A helical minibinder against a Chloroflexota acylphosphatase

The starting design is a 90-residue minibinder that lays its second and third helices against an acylphosphatase from a Chloroflexota bacterium. All structures and changes in binding described here come from computer prediction, not laboratory measurement.

Target sequence: MERVTVRVRGRVQMVGYRVFAEMAAERIGGIVGMVRNLPDGSTVEVVAEGQRPALDELLEELRVGPAHALVRGVDVEWNVAEGGFDRFRTIY

Starting binder: SLEDKLKALAKKLLKEFKEEIQPQSADDERAVKTFAAMLKHLVKRGVKEAEEEGMDPDDVYEMTRDEMMEIKSGHTAAIKEEQAERKAAQ

On binder helix 2, M38, H41 and L42 gather around target V19, while H41 and R45 engage target E22. On helix 3, E67 and E70 pair with target R18, and later residues follow the target loops bearing M14, V15, G16 and H68.

The first trial, H75M, is predicted to stabilize the complex. The histidine packs against target V15 and H68 and hydrogen-bonds to the V15 backbone. Methionine keeps only the V15 packing, but binder E82 now engages target R11 and H68, and binder E67 bonds to target Y92. These gains may outweigh the losses. The variant becomes the current lead.

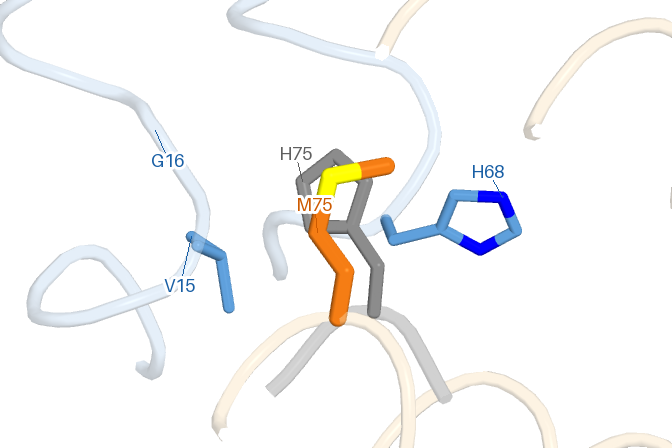
H75M, with the old side chain in gray, the new one in orange, and target V15, G16 and H68 in blue. Each close-up shows one of several predicted models, with close polar atoms joined by dashes; the text counts only contacts that most of the models share.

R45V, on helix 2, ranks worse than the current lead. Arginine forms a salt bridge with target E22 and a hydrogen bond with target Y92. The short, uncharged valine only grazes E22, and losing those polar links probably explains the decline.

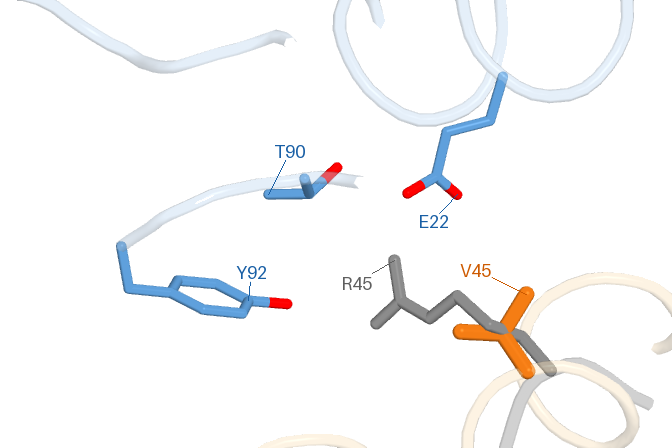
R45V with target E22, T90 and Y92.

One turn away, H41L underperforms by a wide margin in silico. Leucine preserves the packing against target V19 and M23 but gives up both packing and hydrogen bonding with target E22. Histidine appears to suit this boundary between nonpolar and charged surface because it can serve both.

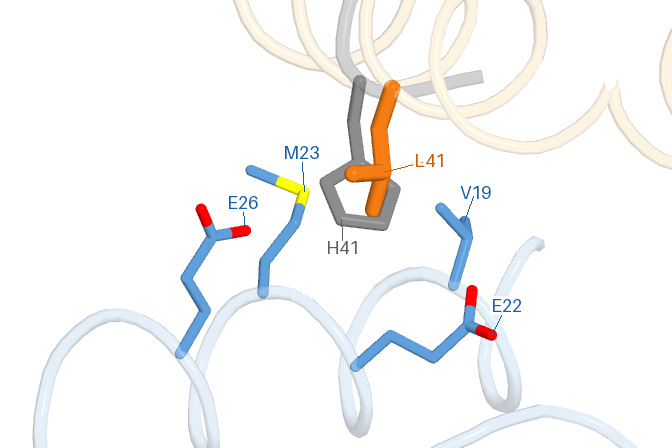
H41L with target V19, E22, M23 and E26.

L42K is expected to reduce affinity sharply. Like leucine, lysine rests against target V19, and it adds a salt bridge to target E22, while binder R45 loses its bond to target Y92. The new ion pair probably cannot repay the cost of drawing a charge out of water into a nonpolar site.

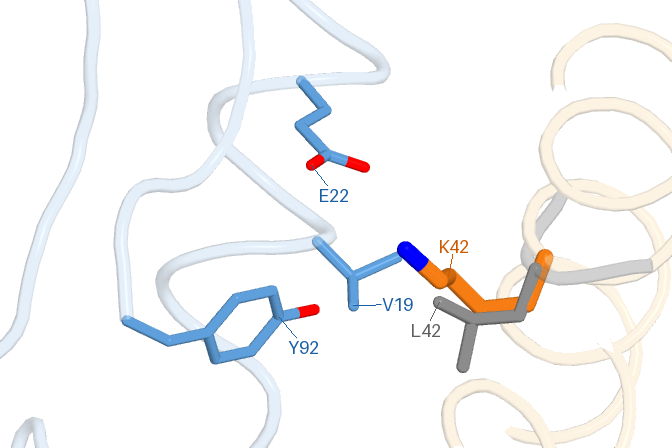
L42K with target V19, E22 and Y92.

On helix 3, A78D ranks worse. Alanine scarcely meets target R11 and H68, whereas aspartate forms a salt bridge with the former and a hydrogen bond with the latter. However, binder E82, M75 and E67 lose their respective links to target R11, V15 and Y92, so the new contacts seem to come at the expense of existing ones.

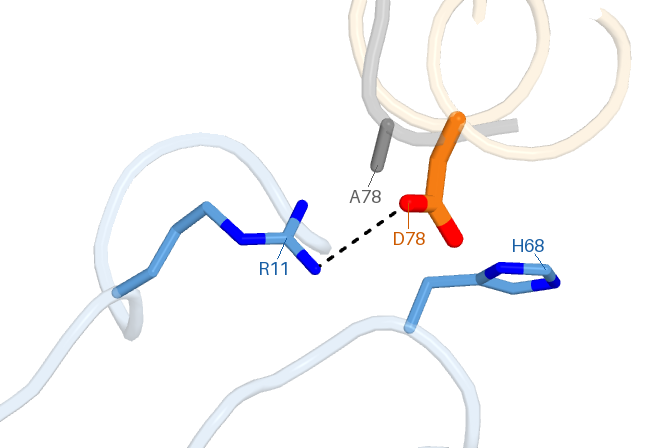
A78D with target R11 and H68.

E81Q ranks about level with the current lead and is not kept. Glutamate's salt bridge to target R11 disappears, and glutamine finds no lasting partner. The bridge may be dispensable because binder E82 also pairs with that arginine.

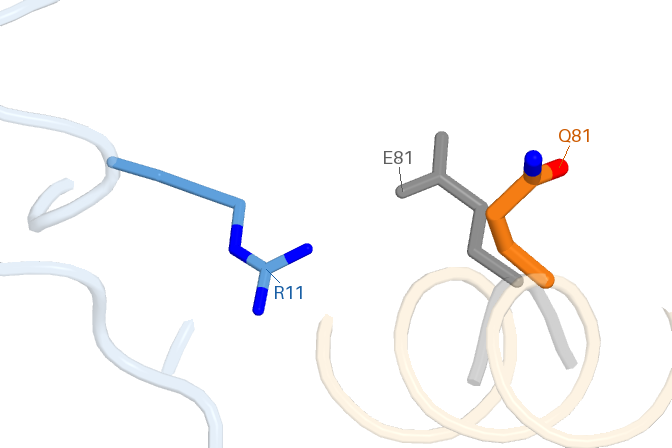
E81Q with target R11.

R45G is predicted to destabilize the complex severely. Glycine retains none of arginine's contacts with target E22 and Y92. It also favors helices poorly, which may help explain why the penalty exceeds that of valine.

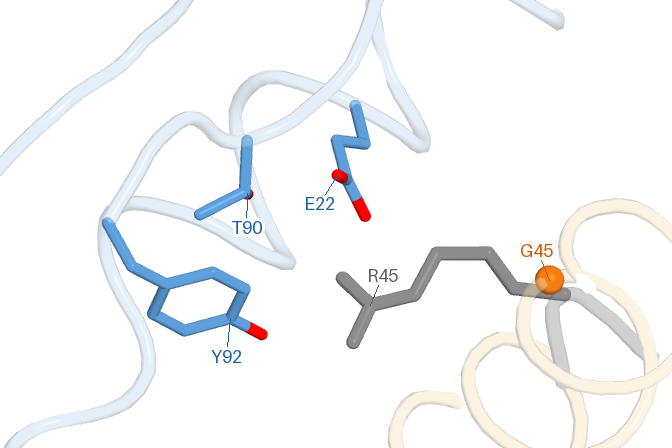
R45G with target E22, T90 and Y92.

M38F, on helix 2, outperforms the current lead in silico. Methionine lies against target G16, V19 and P66. Phenylalanine holds those contacts and extends to target F20 and M23, suggesting that its broad ring fills this hydrophobic patch more completely. The current lead now carries H75M and M38F.

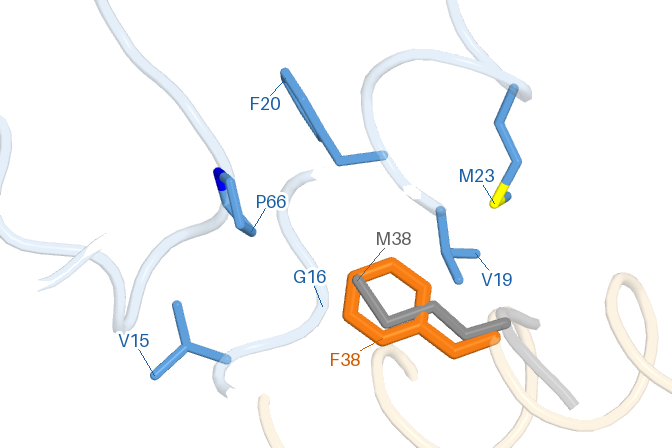
M38F with target V15, G16, V19, F20, M23 and P66.

With E70L, affinity is expected to fall. Glutamate on helix 3 both packs against target M14 and pairs with target R18. Leucine forfeits the salt bridge and hardly reaches M14, so a more hydrophobic side chain brings no better packing here.

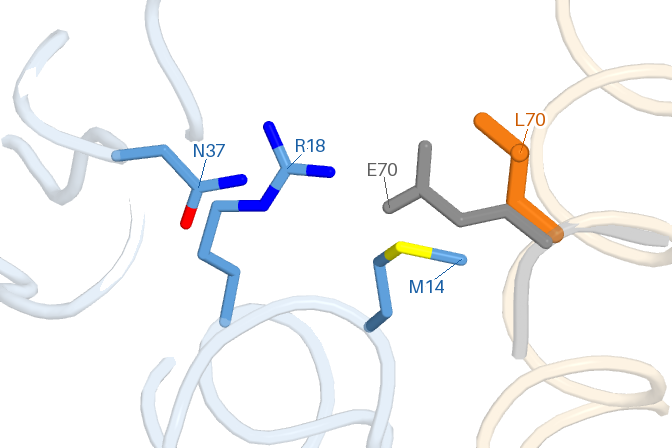
E70L with target M14, R18 and N37.

A turn farther along, G74W ranks worse. Glycine only brushes target M14 and V15, while tryptophan spreads over target R11, V15 and H68 and bonds to the H68 backbone. Despite further gains elsewhere, binder F38, E67 and E70 lose their respective links to target F20, Y92 and R18. The bulky ring may shift the binder away from more useful contacts.

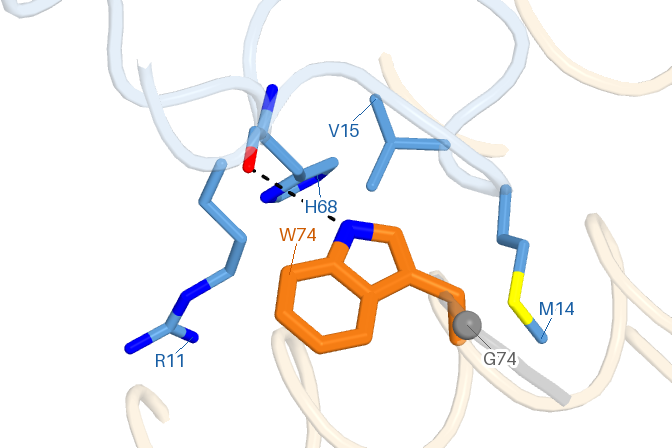
G74W with target R11, M14, V15 and H68.

The charge reversal E67K is predicted to destabilize the complex greatly. Lysine still hydrogen-bonds to target Y92, but the salt bridge with target R18 is gone, and binder R45 and M63 lose their contacts with that tyrosine. A positive charge near target R18 is a likely cause.

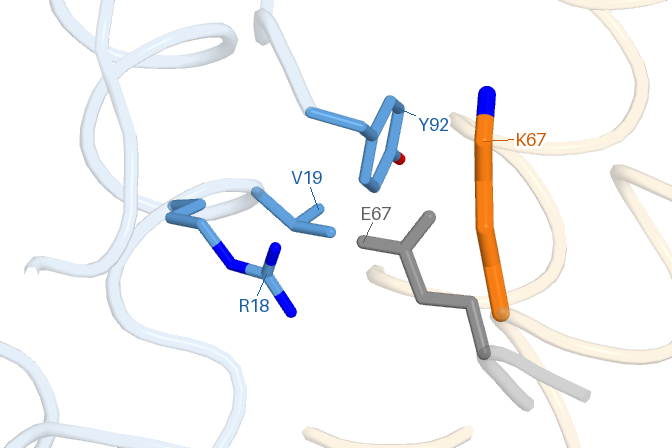
E67K with target R18, V19 and Y92.

M63W leaves the ranking essentially unchanged and is set aside. Methionine leans on target Y92, which tryptophan only skims. Binder E67 picks up packing against the tyrosine, perhaps compensating.

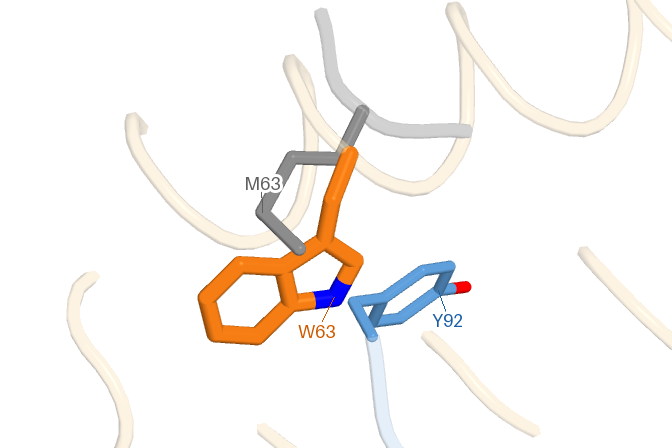
M63W with target Y92.

K44H, on helix 2, performs much like the current lead in silico and is not retained. Lysine is only marginally in touch with target E26 in this model, and histidine makes no consistent contact, so little seems to be at stake.

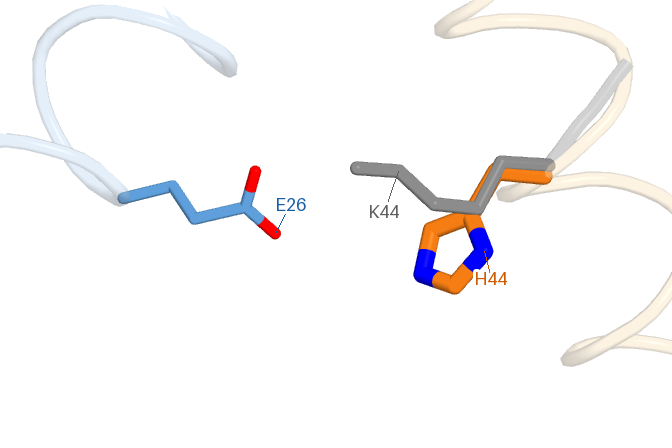
K44H with target E26.

I71F ranks far worse. Isoleucine on helix 3 sits against target G16. Phenylalanine also reaches target V15, while binder M75 moves from that valine to target H68. Because glycine lets a partner come close to the backbone, the larger ring may crowd the site, although the contacts alone do not explain so large a penalty.

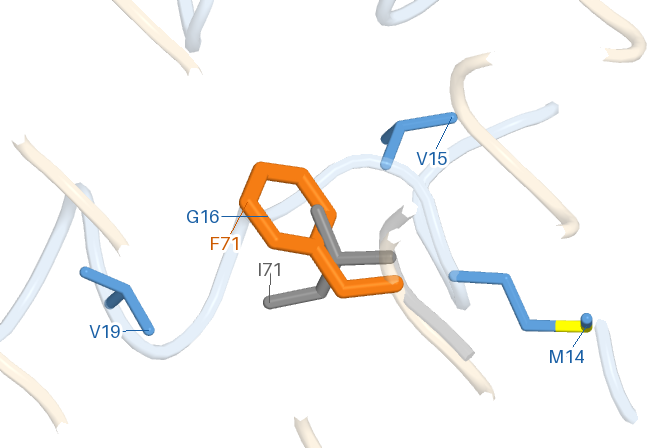
I71F with target M14, V15, G16 and V19.

A31G, early in helix 2, is expected to enhance affinity. Neither residue has much contact with target H68, but binder D27 gains a backbone hydrogen bond to it, and binder T34 settles against target A67. Removing the methyl group may allow a closer approach. A31G joins the current lead.

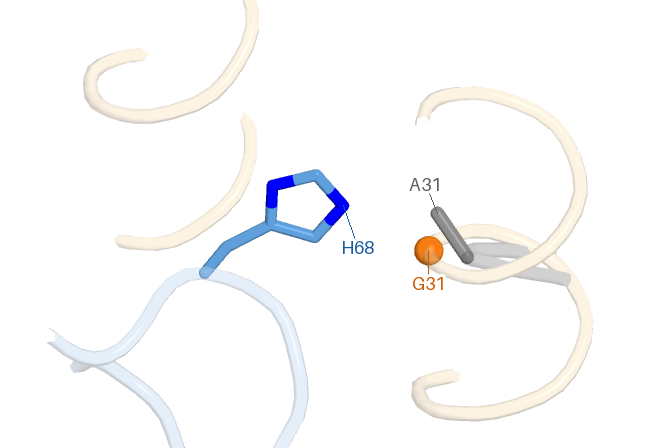
A31G with target H68.

D27A makes no appreciable difference to predicted binding and is not carried forward. The hydrogen bond to target H68 survives, as is reasonable for a bond made through the binder's backbone.

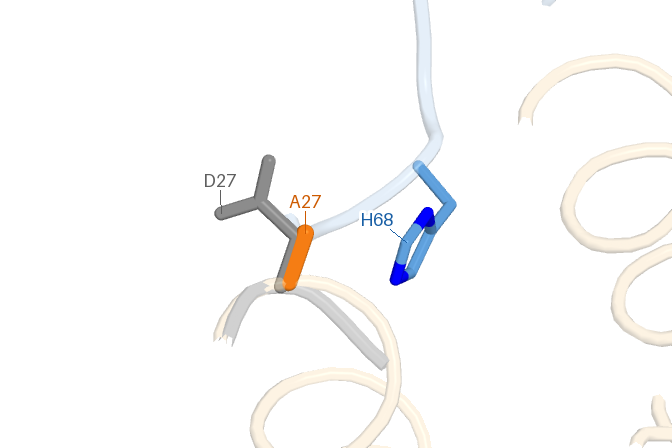
D27A with target H68.

The best design overall combines A31G, M38F and H75M. It ranks far better than the start, and its interface is predicted with confidence.

Final binder: SLEDKLKALAKKLLKEFKEEIQPQSADDERGVKTFAAFLKHLVKRGVKEAEEEGMDPDDVYEMTRDEMMEIKSGMTAAIKEEQAERKAAQ

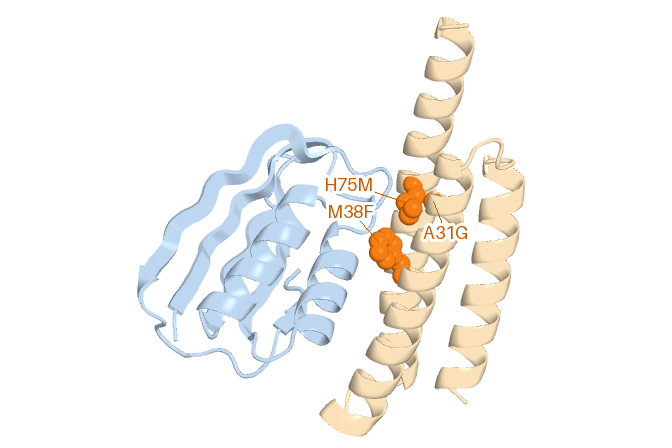
The final complex, with the target in pale blue, the binder in pale orange, and the side chains that differ from the start as orange spheres.

Against this target, the predictions favor a hydrophobic center bordered by matched polar groups. On binder helix 2, that means an aromatic ring at 38 and a nonpolar side chain at 42 around target V19, histidine at 41 for target E22, and arginine at 45 to span target E22 and Y92. Glycine is favored at 31, near target H68. On helix 3, the preferences are acidic residues at 67 and 70 near target R18, isoleucine at 71 against target G16, and methionine at 75 against target V15. Binder positions 27, 44, 63 and 81 tolerate the substitutions tried.

The predictions disfavor positive charge at binder positions 42 and 67, loss of the polar side chains at 41, 45 and 70, bulky rings at 71 and 74, and aspartate at 78. Several of these edits add contacts and still rank worse, so each new contact is best weighed against those it displaces.